# Minibinder design against GTP cyclohydrolase I

The target is GTP cyclohydrolase I, the enzyme that catalyzes the first step of folate biosynthesis from GTP; the sequence used here may be only one domain of it. The binder is a 63-residue minibinder.

Target sequence: MIERPAKKTAHLTSPHADRFGCASGRLMGLAKASAGIPRSKPTQAEAEAAVRVLIEWAGDDPNREGLIDTPERVARSYRELFSGYDVDPRDYLKRTFDEVGGYDELVVLTDIRVVSFCEHHMLPVTGRAHVGYLPSNCVVGISKLARVVHAFARRLQIQEKLTAEIAEAIQDILEPQGVGVVIEAEHSCMTLC

Starting binder sequence: MKKYEFDEKSKRYLSFIEKLNDKNISAVIFPSENILNQDILLEKFEELMEKAGFDIELKFIKK

Modelled complex:
């Protein structure tokens, strides 16, 4: 049995986790620094050049045999690692089915693998997500829950924000009787110390 | 066992963070204000937490 830190009867009056500075909703997404005009994406060559600079900054030679292809591999891997920016994760919830039976049954998917990166240092955050909702009128396929989680996770993230974004997406689109999201994750910066 | 209490009138969700076995745990729960049976909802989310390996109790409180 795992004891939780506190049994308390105090009222929690704010849904926005004010304890850590600002409401989690105000941390949603990147700030829109460039309103109205889309930014062009850097080229593959520009991304590779940045990786070469980081290798040199770290103190190694990007032209040595073991590293000559590393900038290309890193730049290409980022397309997969951050593929959540290529989609609107909420779109996975928009094709629903009407389900009226079983109002008392939770639709649940546990042990969804989370691979994300902390926005502070771009170090890995890995773990598991557990998602459940109690439907009103709409359900989605189980695979869509996993895809929503993966899409939000494949971005630069804060764990609290990631958890909230998933729950808010389900709440807003499926309008369930309730939704719960739990993420357990290990942060590489904590394990590297 | 940890207890979490909702104020039905104040907010639409409960969130928390705690550290357990070198992992950070975060949770967000949105109960509907119009849910027909709050006890059933809380029981089901306690089941979700148990499947995730946690032993907690959720509670609504009335102002």
């Amino acid at each position: 049995m795992i004891e939780r830190p506190a049994k308390k009867t105090a009222h929690l009056t704010s849904p926005h986790a004010d304890r850590f500075g600002c409401a989690s909703g105000r941390l949603m997404g990147l700030a829109k620094a460039s309103a109205g005009i889309p930014r062009s994406k850097p080229t593959q060559a520009e991304a590779e050049a940045a990786v070469r600079v980081l290798i040199e900054w770290a103190g190694d030679d990007p032209n040595r045999e073991g590293l000559i292809d590393t900038p290309e591999r890193v730049a290409r891997s980022y397309r997969e690692l951050f593929s959540g920016y290529d989609v609107d994760p909420r779109d996975y919830l928009k094709r629903t089915f009407d389900e009226v039976g079983g109002y008392d049954e939770l639709v649940v998917l546990t042990d969804i693998r989370v691979v994300s990166f902390c926005e502070h240092h771009m170090l890995p955050v890995t773990g598991r997500a557990h998602v459940g909702y109690l439907p009103s009128n709409c359900v989605v396929g189980i695979s869509k829950l996993a895809r929503v989680v993966h899409a939000f996770a494949r971005r630069l993230q804060i764990q609290e924000k990631l958890t909230a974004e998933i729950a808010e997406a389900i709440q807003d689109i499926l309008e369930p009787q309730g939704v719960g999201v739990v993420i357990e994750a290990e942060h590489s910066c904590m394990t590297l110390c | 066992m940890k207890k979490y209490e909702f104020d039905e009138k104040s907010k639409r969700y409960l969130s928390f963070i705690e550290k357990l076995n070198d992992k950070n745990i975060s949770a967000v729960i949105f109960p509907s204000e119009n849910i027909l049976n709050q006890d059933i909802l809380l029981e089901k989310f306690e089941e979700l937490m148990e499947k995730a390996g946690f032993d907690i109790e959720l509670k609504f409180i009335k102002k």

The site on the target combines a strand, a helix and nearby loops. The target strand from Gln177 to His187 offers an exposed backbone, and the starting binder's third strand pairs with it: binder residues 24, 26, 28, 30 and 32 make backbone hydrogen bonds with target residues Ala185, Ile183, Val181, Val179 and Gln177. Side chains from the same binder strand reach the target helix that carries Gln159, Thr163, Ala164, Ala167, Glu168 and Gln171. The binder's first helix lies over a mostly nonpolar patch that includes the target's Leu106, Val131, Gly178, Gly180 and Val182.

All structures and binding outcomes on this page are computed; none has been measured in an experiment. Each design is compared with the running best, which changes only when a design is predicted to bind better.

## 1. F30Y + I40V

This design is predicted to bind about as well as the starting binder, so the running best is unchanged. Binder residue 30 sits on the third strand, where Phe30 packs against the target's Ala167, Glu168, Gln171 and Val179. Tyr30 keeps all of these contacts and the backbone pairing with Val179. Ile40, on the binder's helix, only grazes the target's Asp104, and Val40 makes no lasting contact. Tyrosine preserves the aromatic ring, which probably helps explain the small effect.

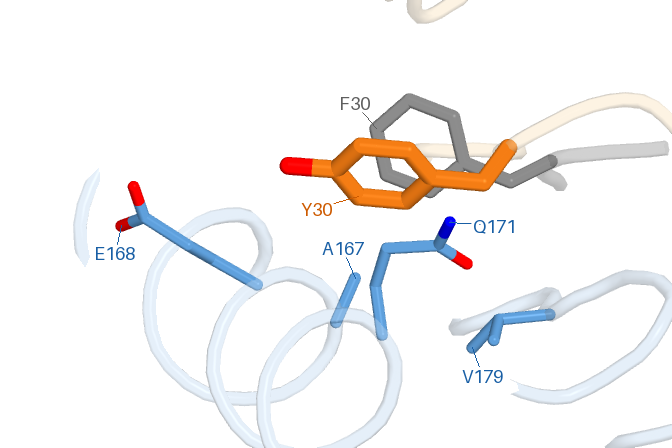
Close-up of F30Y, with the old side chain in gray, the new one in orange and the target's Ala167, Glu168, Gln171 and Val179 in blue. In every panel, a dashed line is a polar contact in that particular model; only those that persist from model to model count as bonds in the text.

## 2. K11H + Y13R

Predicted affinity increases, and this design becomes the running best. Both substitutions lie in a binder loop. Residue 11 has no steady target contact as either lysine or histidine. Tyr13 has only a slight contact with the target's Ala17, whereas Arg13 forms a salt bridge with the target's Glu168. The new pairing of opposite charges is a plausible reason for the gain, although the two substitutions are not separated and the binder also shifts on the target.

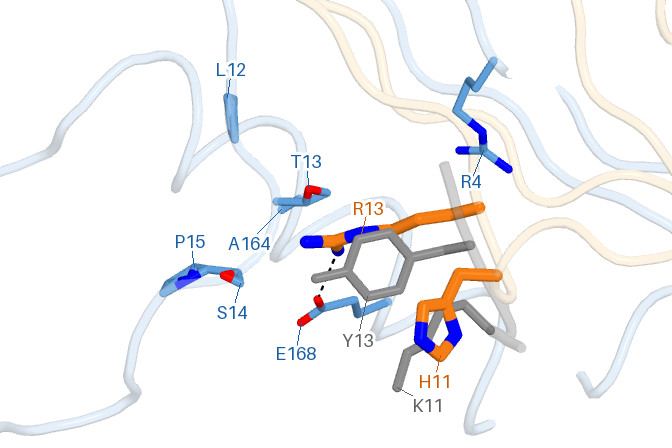
Close-up of Y13R and K11H, with the target's Arg4, Leu12, Thr13, Ser14, Pro15, Ala164 and Glu168 drawn.

## 3. E5K + K63N

In silico, this design underperforms the running best, which stays in place. Residue 5 is on the binder's first strand and residue 63 is at its C-terminal end; neither touches the target steadily before or after the change. Elsewhere, binder Ser32 loses a hydrogen bond to the backbone of the target's Gln177, and Ala52 loses its contact with Glu184, while Phe45 gains packing against Leu106 and Gly178. These mixed changes do not explain the result or show which substitution matters.

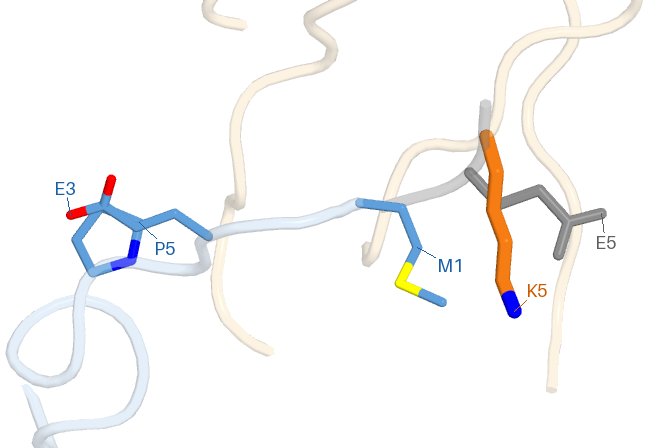
Close-up of E5K, with the target's Met1, Glu3 and Pro5 drawn.

## 4. S10A + S26N

The prediction is worse binding, and the running best is kept. Residue 10 is in a loop away from the target in both versions. Ser26, on the pairing strand, hydrogen-bonds to the target's Gln159 and Thr163. Asn26 keeps the bond to Thr163 and the backbone pairing with Ile183, and adds packing against Glu160, but loses the bond to Gln159. The larger asparagine may fit this polar spot less well than serine, though S10A is changed at the same time.

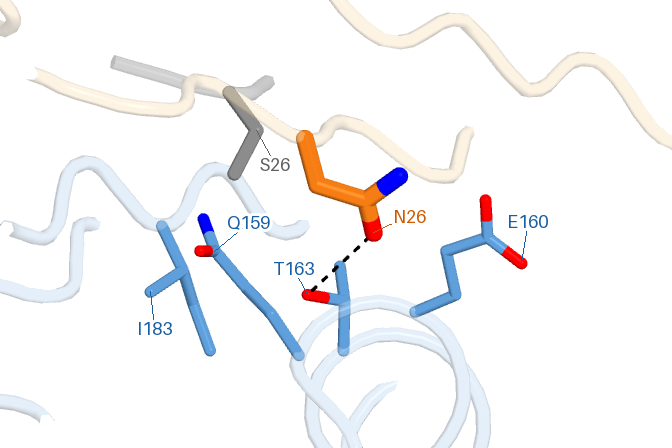
Close-up of S26N, with the target's Gln159, Glu160, Thr163 and Ile183 drawn.

## 5. F16Q

Predicted affinity decreases with this single substitution, so it is not carried forward. Phe16 is on the binder's second strand and packs against the target's Lys7. Gln16 loses that contact and has only a marginal one with Met1. Swapping a large nonpolar side chain for a polar one probably weakens packing here. Gains elsewhere, including a hydrogen bond from binder Lys44 to the backbone of the target's Asp104, do not offset the predicted loss.

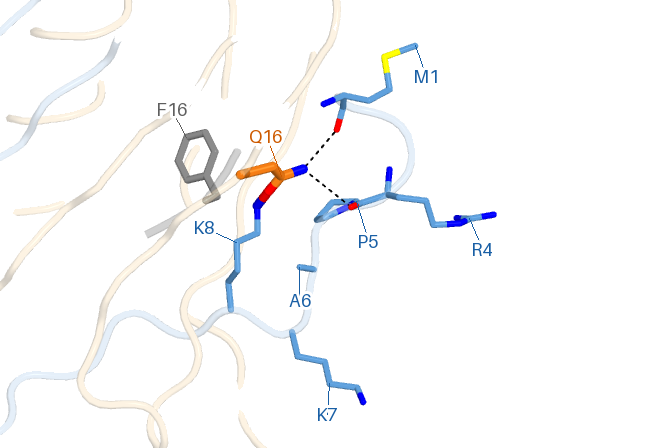
Close-up of F16Q, with the target's Met1, Arg4, Pro5, Ala6, Lys7 and Lys8 drawn.

## 6. S10N + V28T

This design outperforms the running best in silico and replaces it. Asn10, like Ser10, stays clear of the target. Residue 28 faces the target helix from the pairing strand: Val28 and Thr28 both pack against Thr163, Ala164 and Ala167, and both keep the backbone pairing with Val181. Threonine is close to valine in size, which fits the unchanged contacts but does not explain the gain. Binder Ser26 also gains a hydrogen bond to the backbone of Ile183, and no single substitution can be credited.

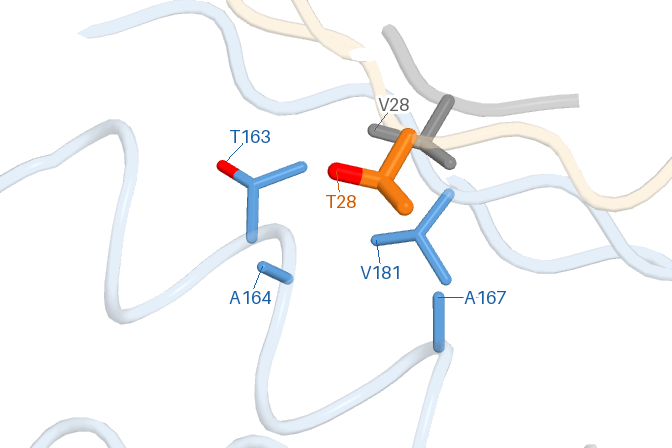
Close-up of V28T, with the target's Thr163, Ala164, Ala167 and Val181 drawn.

## 7. F45Y

This design is predicted to bind worse, and the running best does not change. Phe45 is on the binder's helix and, in this pose, packs against the target's Val131, Gly132, Gly180, Val181 and Val182. Tyr45 hydrogen-bonds to the backbone of Gly180 but packs only against that residue. The likely reason is that the polar hydroxyl suits this nonpolar patch poorly, so one hydrogen bond does not make up for the lost packing.

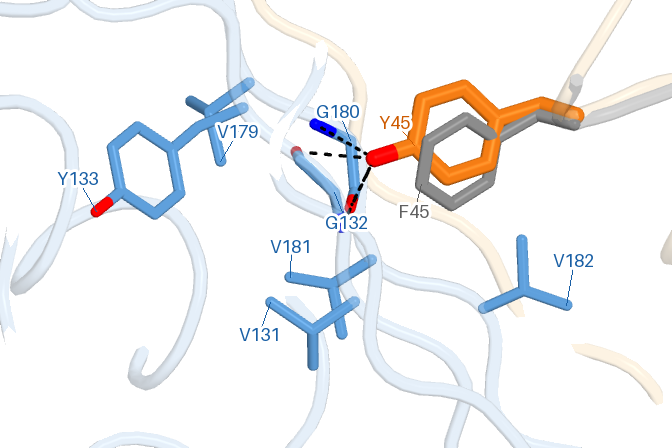
Close-up of F45Y, with the old binder laid onto the new pose and the target's Val131, Gly132, Tyr133, Val179, Gly180, Val181 and Val182 drawn.

## 8. F30L

Better binding is predicted, and Leu30 enters the running best. The residue remains on the pairing strand, packed against the target's Ala167, Glu168, Gln171 and Val179, with its backbone bond to Val179 intact. Those contacts match the ones made by Phe30, so they do not explain the improvement. The pose shifts as well: binder Ser32 regains backbone pairing with Gln177, while Asn37 loses contacts with Leu134 and Gln177. What can be said is that an aromatic ring does not seem to be required here.

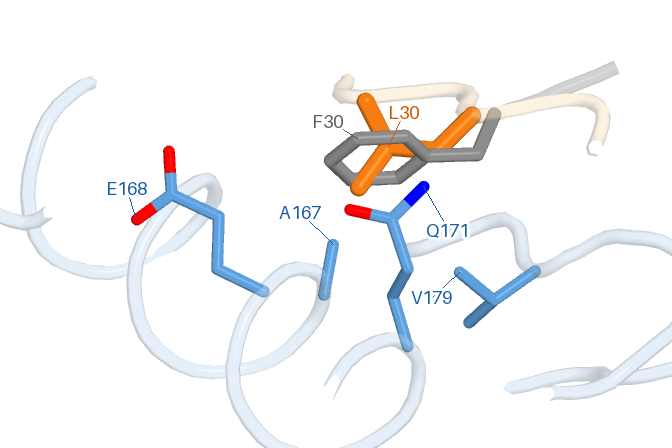
Close-up of F30L, with the target's Ala167, Glu168, Gln171 and Val179 drawn.

## 9. R13L + T28I

Predicted affinity decreases sharply, and the running best remains. Arg13 holds a salt bridge with the target's Glu168; Leu13 cannot form one and has no steady contact. On the strand, Ile28 still packs against Thr163 and Ala164 and keeps its backbone pairing with Val181, but loses Ala167. The missing charge pairing is a likely contributor, yet the design does not reveal how the loss divides between the two substitutions.

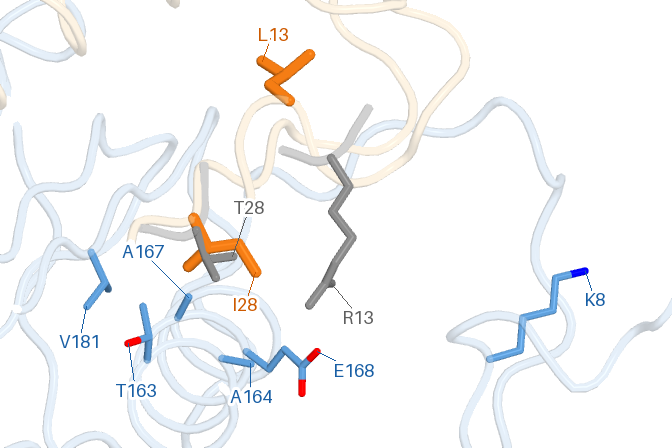
Close-up of T28I and R13L, with the target's Lys8, Thr163, Ala164, Ala167, Glu168 and Val181 drawn.

## 10. F6I

This substitution is predicted to improve binding, and the running best now carries Ile6. Residue 6 is on the binder's first strand and has no steady target contact as either phenylalanine or isoleucine. No other interface contact is recorded as changing. The contacts therefore give no reason for the gain; an effect within the binder itself is possible but not shown.

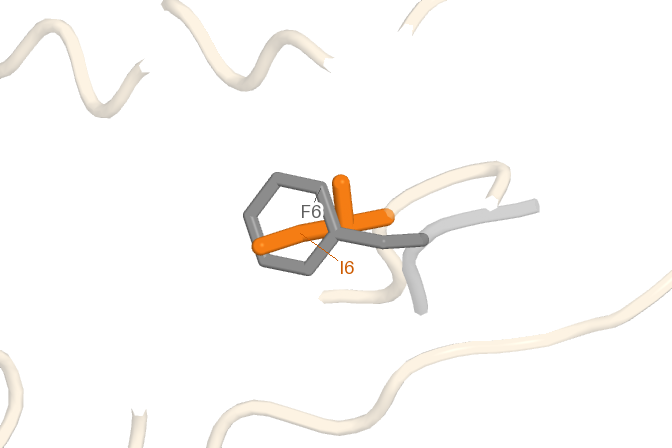
Close-up of F6I, where no target residue is close enough to be drawn.

## 11. A52L

The design underperforms in silico, leaving the running best as it is. Ala52 is on the binder's helix, lightly touching the target's His130, Val182 and Glu184. Leu52 packs more firmly against Thr110 and His130. At the same time, the binder's loop loses contacts with the target's Gln177: Ser32 gives up a side-chain hydrogen bond, and Leu36 gives up both its backbone hydrogen bond and its packing. The added bulk may come at the expense of those contacts.

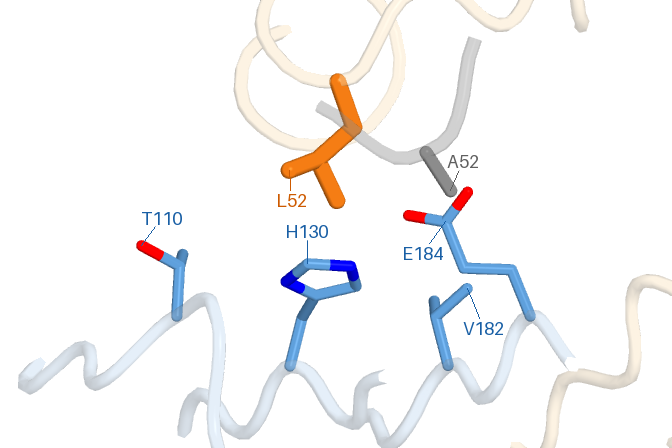
Close-up of A52L, with the target's Thr110, His130, Val182 and Glu184 drawn.

## 12. L48A

Binding is predicted to be far worse, so Leu48 stays in the running best. This helix residue packs against the target's His130, Val131, Gly180 and Val182. Ala48 retains only a faint contact with Val108. Its small side chain probably cannot fill the space that leucine occupies. Binder Phe45 also loses packing against Leu106 and Gly178, although it gains contact with Val182.

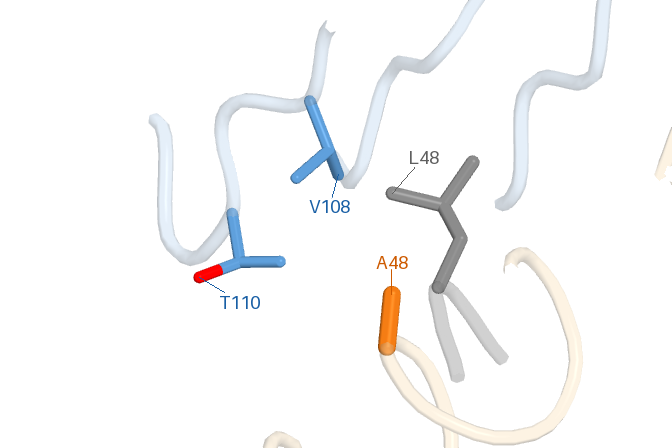
Close-up of L48A, with the old binder laid onto the new pose and the target's Val108 and Thr110 drawn.

## 13. T28I + N34L

A large drop in predicted affinity follows, and the running best is retained. As in design 9, Ile28 keeps Thr163, Ala164 and the backbone pairing with Val181 but loses packing against the target's Ala167. In the loop, Leu34 packs against Gln177, which Asn34 only brushes. That extra contact does not rescue the design. Isoleucine's larger side chain may suit position 28 less well than threonine, but neither design containing T28I tests it alone.

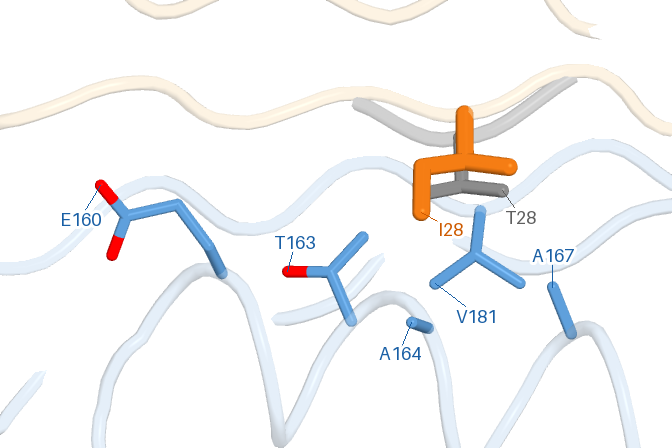
Close-up of T28I, with the target's Glu160, Thr163, Ala164, Ala167 and Val181 drawn.

## 14. L41Q

This design is predicted to bind far worse, and the running best keeps Leu41. On the binder's helix, Leu41 packs against the target's Leu134. Gln41 gives up that contact and hydrogen-bonds to the backbone of Gln177 instead. Replacing a nonpolar side chain beside a leucine with a polar one is a reasonable explanation for the loss. Binder Ser26 and Ser32 also lose hydrogen bonds to the target backbone.

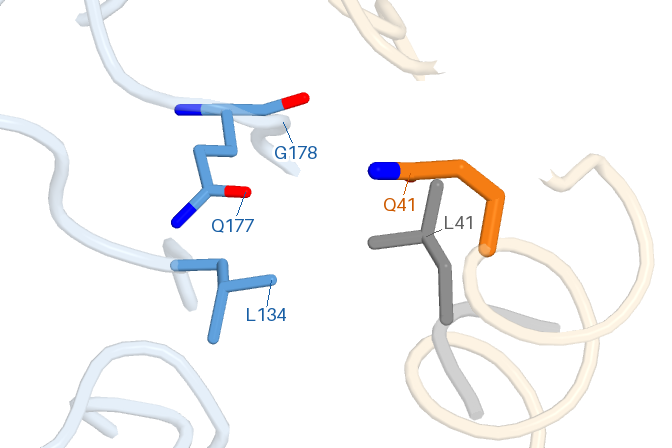
Close-up of L41Q, with the target's Leu134, Gln177 and Gly178 drawn.

## 15. H11G + N24P

Predicted affinity decreases, and neither substitution is kept. Residue 11 remains without target contact. Asn24, at the start of the pairing strand, hydrogen-bonds to the target's His187. Pro24 keeps the backbone hydrogen bonds to Gln159 and Ala185 and adds packing against Met190, but the bond to His187 disappears. Proline's side chain has no polar group to replace it, which may contribute to the loss; H11G cannot be ruled out as another cause.

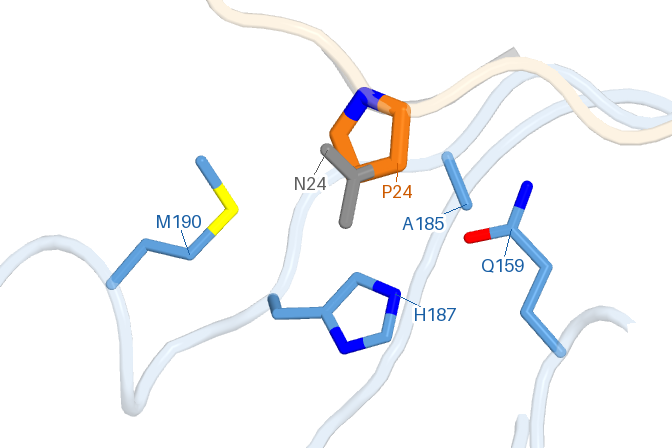
Close-up of N24P, with the target's Gln159, Ala185, His187 and Met190 drawn.

## 16. F45Y

The same substitution as in design 7, now made in the updated running best, is predicted to bind far worse and is not adopted. Here Phe45 packs against the target's Leu106, Gly178, Val179 and Gly180. Tyr45 gains hydrogen bonds to the backbone of Gly178 and Val179 but loses packing against Leu106 and Gly178. Binder Leu48 also loses its contact with Gly180. The added polarity again appears to be a poor exchange for nonpolar packing.

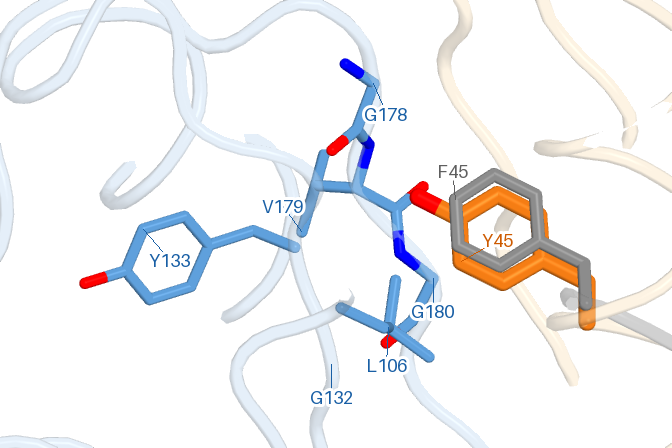
Close-up of F45Y, with the target's Leu106, Gly132, Tyr133, Gly178, Val179 and Gly180 drawn.

## Final design

The overall best is the design reached with F6I, which also carries S10N, K11H, Y13R, V28T and F30L. It is predicted to bind far better than the starting binder.

Final binder sequence: MKKYEIDEKNHRRLSFIEKLNDKNISATILPSENILNQDILLEKFEELMEKAGFDIELKFIKK

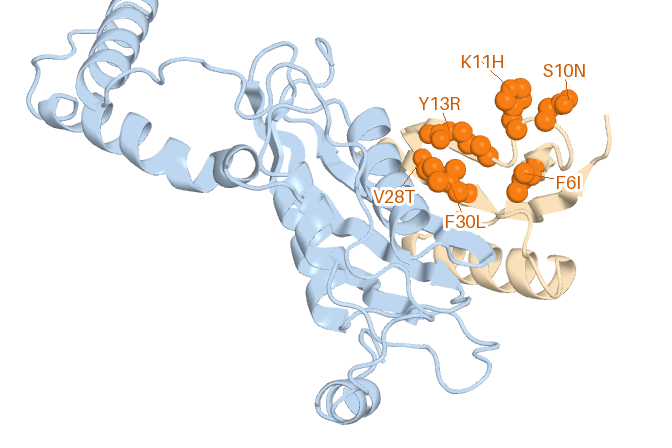
The whole final complex, with the target in pale blue, the binder in pale orange and the side chains that differ from the start shown as orange spheres.

## What this target wants from a binder

The predictions favor a binder strand paired with the target's 177–187 strand and a nonpolar helix face beside it. On the helix, positions 41, 45 and 48 carry much of the interface. Leucine is favored at 41 and 48, and phenylalanine at 45; the polar or shortened side chains tried there are all predicted to weaken binding. Position 52 favors small alanine over leucine.

On the strand, position 30 favors leucine, with phenylalanine and tyrosine still tolerated. Position 28 appears to suit threonine better than isoleucine, while serine at 26 and asparagine at 24 look worth keeping for their polar contacts. The evidence at 24, 26 and 28 comes from combined substitutions, so it is less certain.

Near the target's Glu168, a positive charge at binder position 13 is favored, again with the caveat that it was never tested alone. Phenylalanine at 16 is preferred to glutamine. Isoleucine at 6 shows that a position without target contact can still affect the prediction. Above all, the predictions warn against trading nonpolar packing on the helix for an extra hydrogen bond.